# A nanobody against a blue copper domain

The site on this blue (type 1) copper domain-containing protein, from a Solirubrobacterales bacterium, poses a mixed chemical problem. Nonpolar side chains sit among proline-rich loops, exposed backbone and acidic groups, so a binder has to cover greasy surface without leaving polar atoms unpartnered.

Target: MAGKDNVEVLAMFPSTLHVKTGTTVSFAMSPLTGETHTATFGPAGYLKPLADSFNGPIPSPTAIYPSSPPGTPLTLNPASHGNGFANTGALDEDVTTPLPPGAKITFTKPGTYHYQCLIHPFMRGTVVVTG

Starting nanobody: DVQLQESGGGLVQAGGSLRLSCAASGSILRFILVGWWRQAPGKEREFVARIMAGGQIVLADSVKGRFTISIDSAENTLALQMNRLKPEDTAVYYCFASLRRKYWGQGTQVTVSS

Predicted starting complex, target first:
Amino acid sequence: MAGKDNVEVLAMFPSTLHVKTGTTVSFAMSPLTGETHTATFGPAGYLKPLADSFNGPIPSPTAIYPSSPPGTPLTLNPASHGNGFANTGALDEDVTTPLPPGAKITFTKPGTYHYQCLIHPFMRGTVVVTG
Amino acid sequence: DVQLQESGGGLVQAGGSLRLSCAASGSILRFILVGWWRQAPGKEREFVARIMAGGQIVLADSVKGRFTISIDSAENTLALQMNRLKPEDTAVYYCFASLRRKYWGQGTQVTVSS
Repeated sequence: MAGKDNVEVLAMFPSTLHVKTGTTVSFAMSPLTGETHTATFGPAGYLKPLADSFNGPIPSPTAIYPSSPPGTPLTLNPASHGNGFANTGALDEDVTTPLPPGAKITFTKPGTYHYQCLIHPFMRGTVVVTG
Repeated sequence: DVQLQESGGGLVQAGGSLRLSCAASGSILRFILVGWWRQAPGKEREFVARIMAGGQIVLADSVKGRFTISIDSAENTLALQMNRLKPEDTAVYYCFASLRRKYWGQGTQVTVSS
């Protein structure tokens, strides 16, 4: 695969995705899921309390909102947020929410980027960026 | 195990106001979002307003400037203030909440007479 790349990831499948530097990945919710998800990147210690907030009395806004400013494309490299954190925010294919059904992230530097759903922490994936 | 109960519906003249409330069996603040949908006879359920944890609000275009959504954390309720009501606002209004699952209330009837 060559050139400009818009790659779609559905419900954390595949578990590892290989792309080139500068690729924009679409994290789209499957029509078969009826649940809300996030695709969230960052160090495990930073993400754990965000994920845990869904089991507490108040969900963390950091866990449910996009990490980019409104109208700004979400980009990701190891320096993002100072620690590699990036969040799509809450996504849902179900129109009753209404939440966005997907989000796009542009990977600007080579590296291995691990992500998870904060709502369903067992749902994990990896984006490997080369070149 | 989450229960939502609406109140405040009724009959009102066009141009009037109503305030709907929704009580949750647990904390109203625990959800990713809470909101209101409505369904008029013979029509599909339609989005009215929602508020997310952290305070982001979205209103349907048809109610902007007339309806206000809010959370009263002291009373543990979601509210919908409806002003300048029109006959077209006549519907059953449903409270809605989402965390991992989606929860609906039983609905409350709002009838706006001309």

All structures and binding outcomes here are computed, and none is measured. Numbering runs sequentially along each chain, without an antibody scheme. Each trial makes one swap in the working design, the best so far, and only a predicted improvement is carried forward.

## CDR1 and CDR2 at the nonpolar patch

Trial 1 is I32V, shortening a CDR1 side chain that packs on target F54 and I64. The variant is predicted to bind more tightly than the starting nanobody and becomes the working design. Valine keeps those contacts. Binder W37 and F47 gain target T97 and binder A53 gains target P59, while W37 loses target V95 and binder F96 loses target T96 and T97. The smaller residue may let the whole face settle differently.

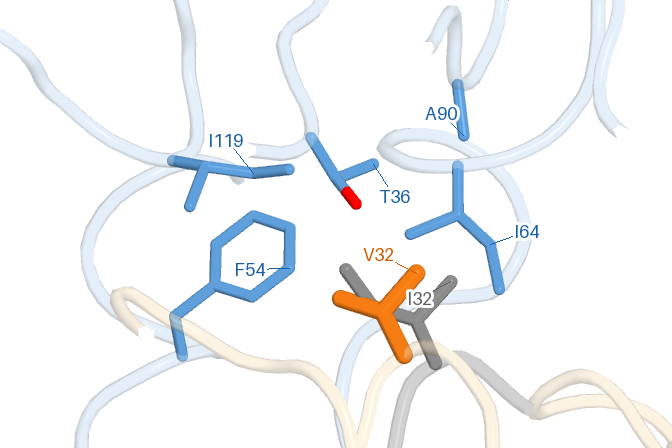
I32V beside target F54, I64 and I119, with the old side chain gray, the new one orange and target residues blue. In every panel, a dashed line is a polar contact in that particular model; the text goes by what most predictions agree on, which may be fewer bonds.

Trial 2 is A53I in CDR2, where alanine packs on target P59 and hydrogen-bonds through its backbone to target Y65. The prediction is a far worse binder. Isoleucine keeps the bond and trades P59 for target I64. Despite some gains elsewhere, binder W37 and F47 lose target T97, and binder L99 loses target F54. The added bulk probably shifts the surrounding interface.

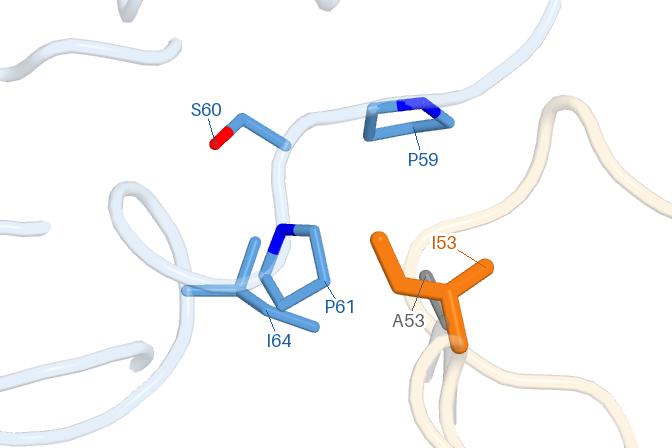
A53I with target P59, S60, P61 and I64.

## The basic stretch of CDR3

Trial 3, R101P, replaces an arginine that only grazes target E35. Here the swap sharply lowers predicted binding. The nanobody docks differently, and the proline makes no steady target contact. With so little direct contact to lose, the likelier cause is proline's constraint on the loop backbone.

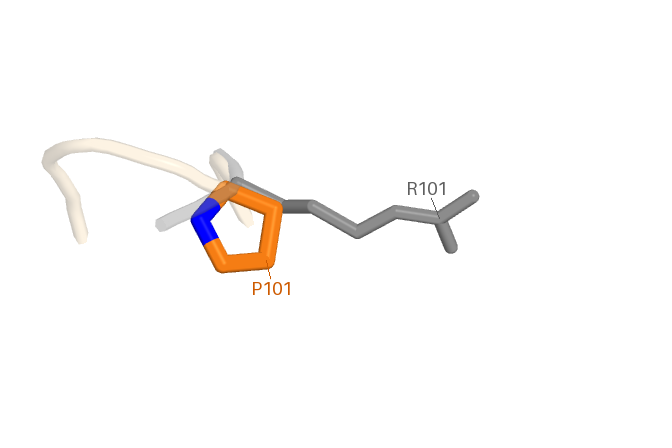
R101P, with the old binder laid onto the new pose and no target residue near enough to draw.

Trial 4 is K102E. The lysine forms a salt bridge with target D92, packs on target G34 and E35, and hydrogen-bonds to the G34 backbone and, through its own backbone, to E35. The variant is predicted to bind far less tightly than the working design, and no reliable pose emerges. Glutamate would bring negative charge to an already acidic spot.

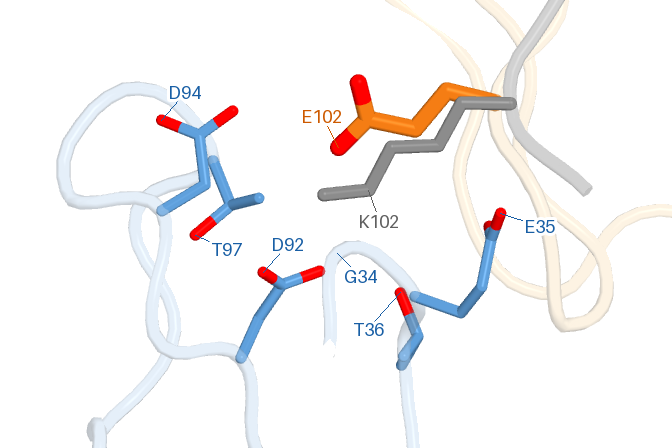
K102E laid onto the earlier design's pose, near target G34, E35 and D92.

Trial 5 is R100Q. This arginine packs on target F54 and hydrogen-bonds to target N55 and the backbones of target F54 and I119, while its own backbone bonds to target H120. The result is a much weaker predicted binder with no dependable placement. Glutamine can donate hydrogen bonds, but probably lacks the reach and the broad guanidinium group needed to span these partners.

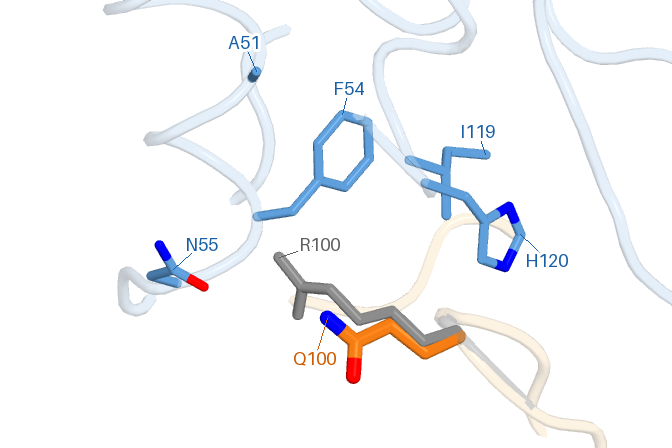
R100Q laid onto the earlier design's pose, with target F54, N55, I119 and H120.

## Across the loops around target Y65 and F54

Trial 6, M52E, changes a CDR2 methionine that lies against target I64, Y65 and L99. Predicted binding falls steeply, and the complex cannot be placed with confidence. A carboxylate is presumably costly to bury among these largely nonpolar side chains.

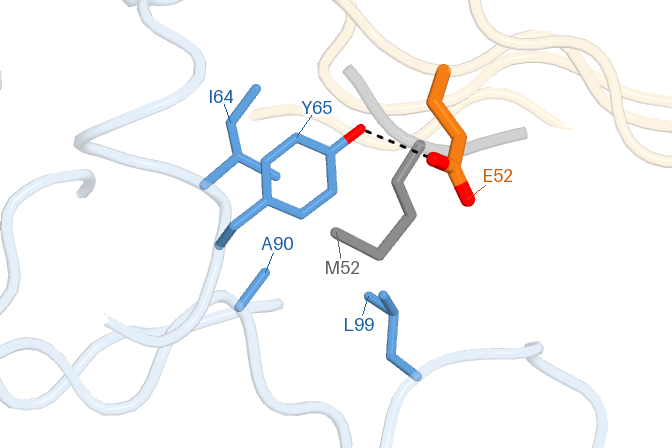
M52E with target I64, Y65, A90 and L99.

Trial 7 is R30D in CDR1, where the arginine makes a backbone-to-backbone hydrogen bond with target P57. The variant is expected to bind much less tightly. The pose changes, leaving aspartate just brushing target P98. A backbone bond does not explain such a side-chain effect, though the reversed charge may matter.

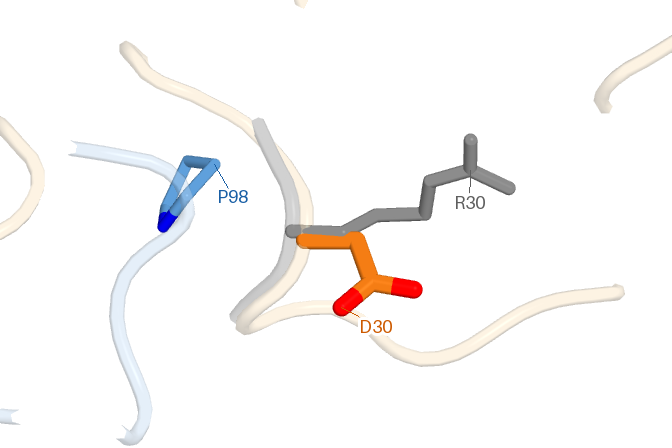
R30D near target P98, with the old binder laid onto the new pose.

Trial 8, G55V, adds a branched side chain to a CDR2 glycine that is only lightly in touch with target Y65. The computed outcome is a far worse binder, without a trustworthy pose. The turn may need a backbone shape that glycine adopts easily and valine resists.

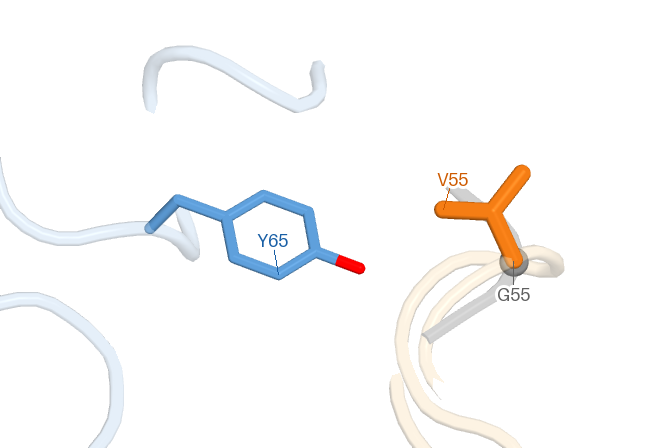
G55V laid onto the earlier design's pose, beside target Y65.

Trial 9 is L99V in the binder's CDR3, where leucine packs on target F54. Here the swap greatly lowers predicted binding. The nanobody takes another pose, in which the valine backbone bonds to target Y65. Valine may be too short to maintain the packing on F54, or its branching may disturb the loop.

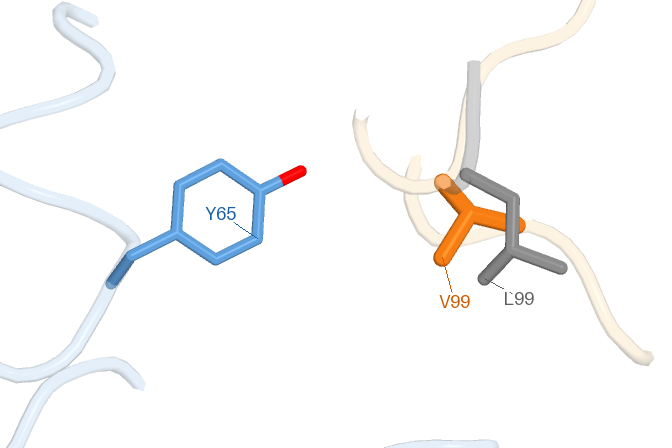
Binder L99V near target Y65, with the old binder laid onto the new pose.

Trial 10, R100G, removes the CDR3 side chain that engages target F54, N55 and I119. The variant is predicted to bind far more weakly, with no convincing pose. As with glutamine, losing arginine's polar network is the likely cost, and glycine may also loosen the loop.

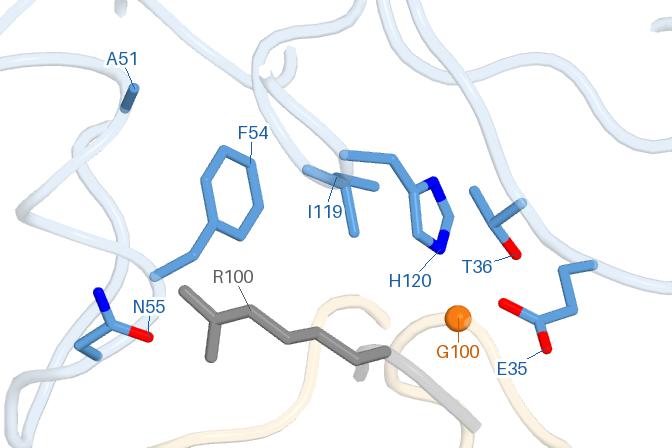
R100G with target F54, N55, I119 and H120.

Trial 11, R30K, returns to the CDR1 residue whose backbone bonds to target P57. The prediction is essentially no change in binding, so the working design keeps arginine. Lysine merely skims target G56, P57 and P59, and the backbone bond is no longer seen. Taken with R30D, this suggests that a long, basic side chain matters more than that bond.

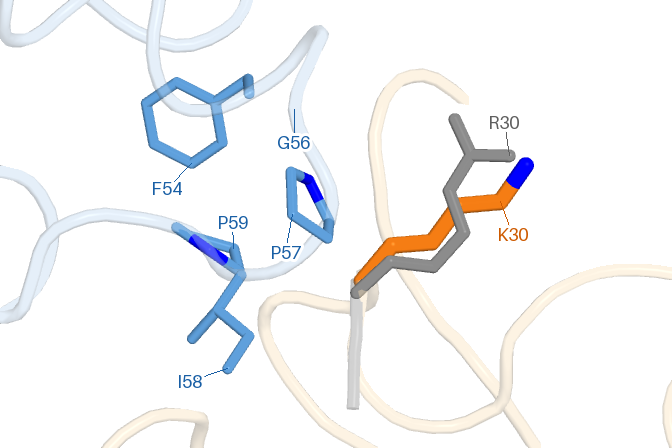
R30K beside target G56, P57, I58 and P59.

Trial 12 is G54A, at a CDR2 glycine in marginal contact with target Y65. Predicted binding drops sharply. Alanine does pack on target P61 and Y65, but binder F47 loses target T97 and binder R50 loses its bond to the target P98 backbone. Even a methyl group seems enough to alter the turn or the way the nanobody sits.

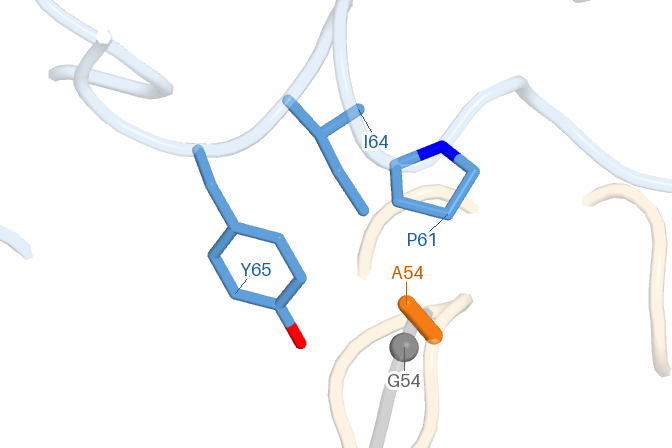
Binder G54A with target P61, I64 and Y65.

## CDR3 and CDR1 along the polar loops

Trial 13, K102F, puts an aromatic ring in place of the lysine that engages target G34, E35 and D92. The variant is predicted to bind far less tightly, and its position is unresolved. Phenylalanine carries no charge, so repulsion alone is unlikely to explain the losses at this position. Lysine's amino group itself seems important.

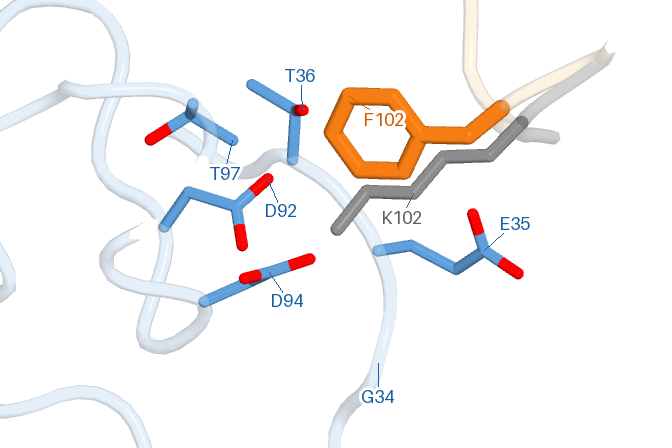
K102F laid onto the earlier design's pose, near target G34, E35 and D92.

Trial 14 is R100D, at the arginine bonded to target F54, N55, I119 and H120. The prediction is a much worse binder. Aspartate retains only the bond from its backbone to H120. Binder W37 and F47 also lose target T97, and binder R50 loses the target P98 backbone. Like glutamine and glycine, aspartate apparently cannot stand in for a long hydrogen-bond donor.

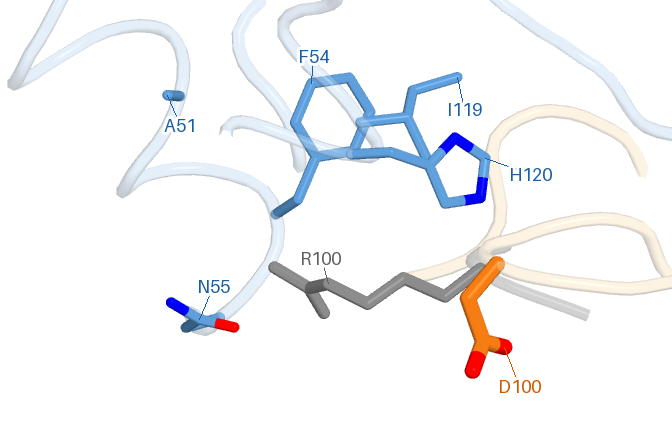
R100D with target F54, N55, I119 and H120.

Trial 15, K102P, again replaces the lysine paired with target D92 and bonded to target G34 and E35. Here the swap strongly lowers predicted binding and leaves no credible pose. Proline shares the likely defect of glutamate and phenylalanine, having no positive charge, and it restricts the backbone as well.

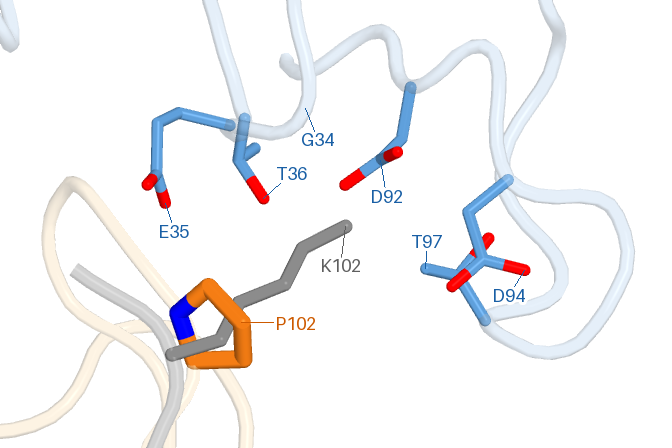
K102P laid onto the earlier design's pose, near target G34, E35 and D92.

Trial 16 is L33W, at a CDR1 leucine that packs on target L99. The variant is predicted to bind more tightly and becomes the working design. Tryptophan keeps that contact, packs on target T97 and hydrogen-bonds to target T36. Binder V32 now reaches target I119, while binder R50 bonds to the target T97 backbone and packs on target L99. The indole probably suits this boundary because it offers both a broad nonpolar face and an NH donor.

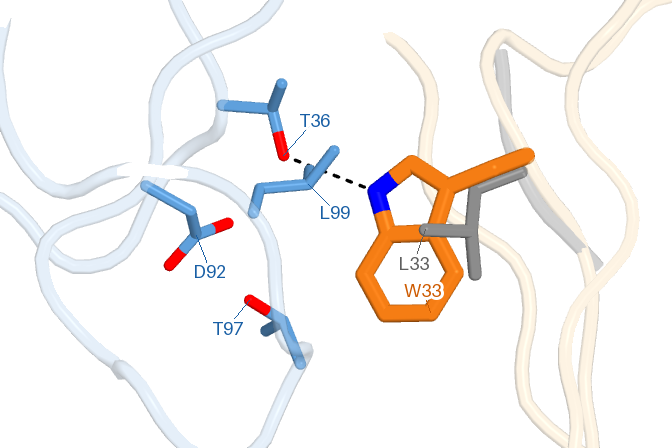
L33W with target T36, D92, T97 and L99.

## What the site asks of a binder

The best design carries I32V and L33W. It has a confidently modelled interface and is predicted to bind far better than the starting nanobody.

Final nanobody: DVQLQESGGGLVQAGGSLRLSCAASGSILRFVWVGWWRQAPGKEREFVARIMAGGQIVLADSVKGRFTISIDSAENTLALQMNRLKPEDTAVYYCFASLRRKYWGQGTQVTVSS

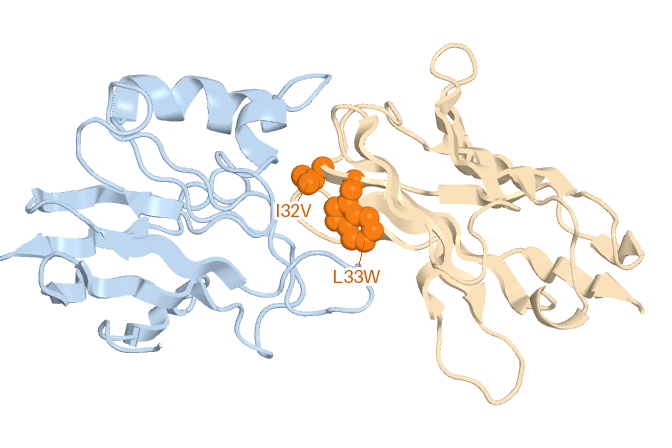
The whole final complex, with the target pale blue, the binder pale orange and the side chains that differ from the start as orange spheres.

The predictions favor a closely fitted nonpolar center. On the binder, that means compact V32 against target F54, I64 and I119, leucine at 99 against target F54, and methionine at 52 against target Y65 and L99. Binder position 33 rewards tryptophan, which packs while bonding to target T36. Binder W37, F47 and R50 support the target stretch from T97 to L99, although no trial swaps them.

Around this center, the predictions favor basic side chains on the binder: R100 for target N55 and the nearby backbone, K102 for target D92 and G34, and arginine or lysine at 30. They argue against acids at binder positions 30, 52, 100 and 102, proline at 101 or 102, and added bulk at A53, G54 or G55, where CDR2 appears to fit best with small residues.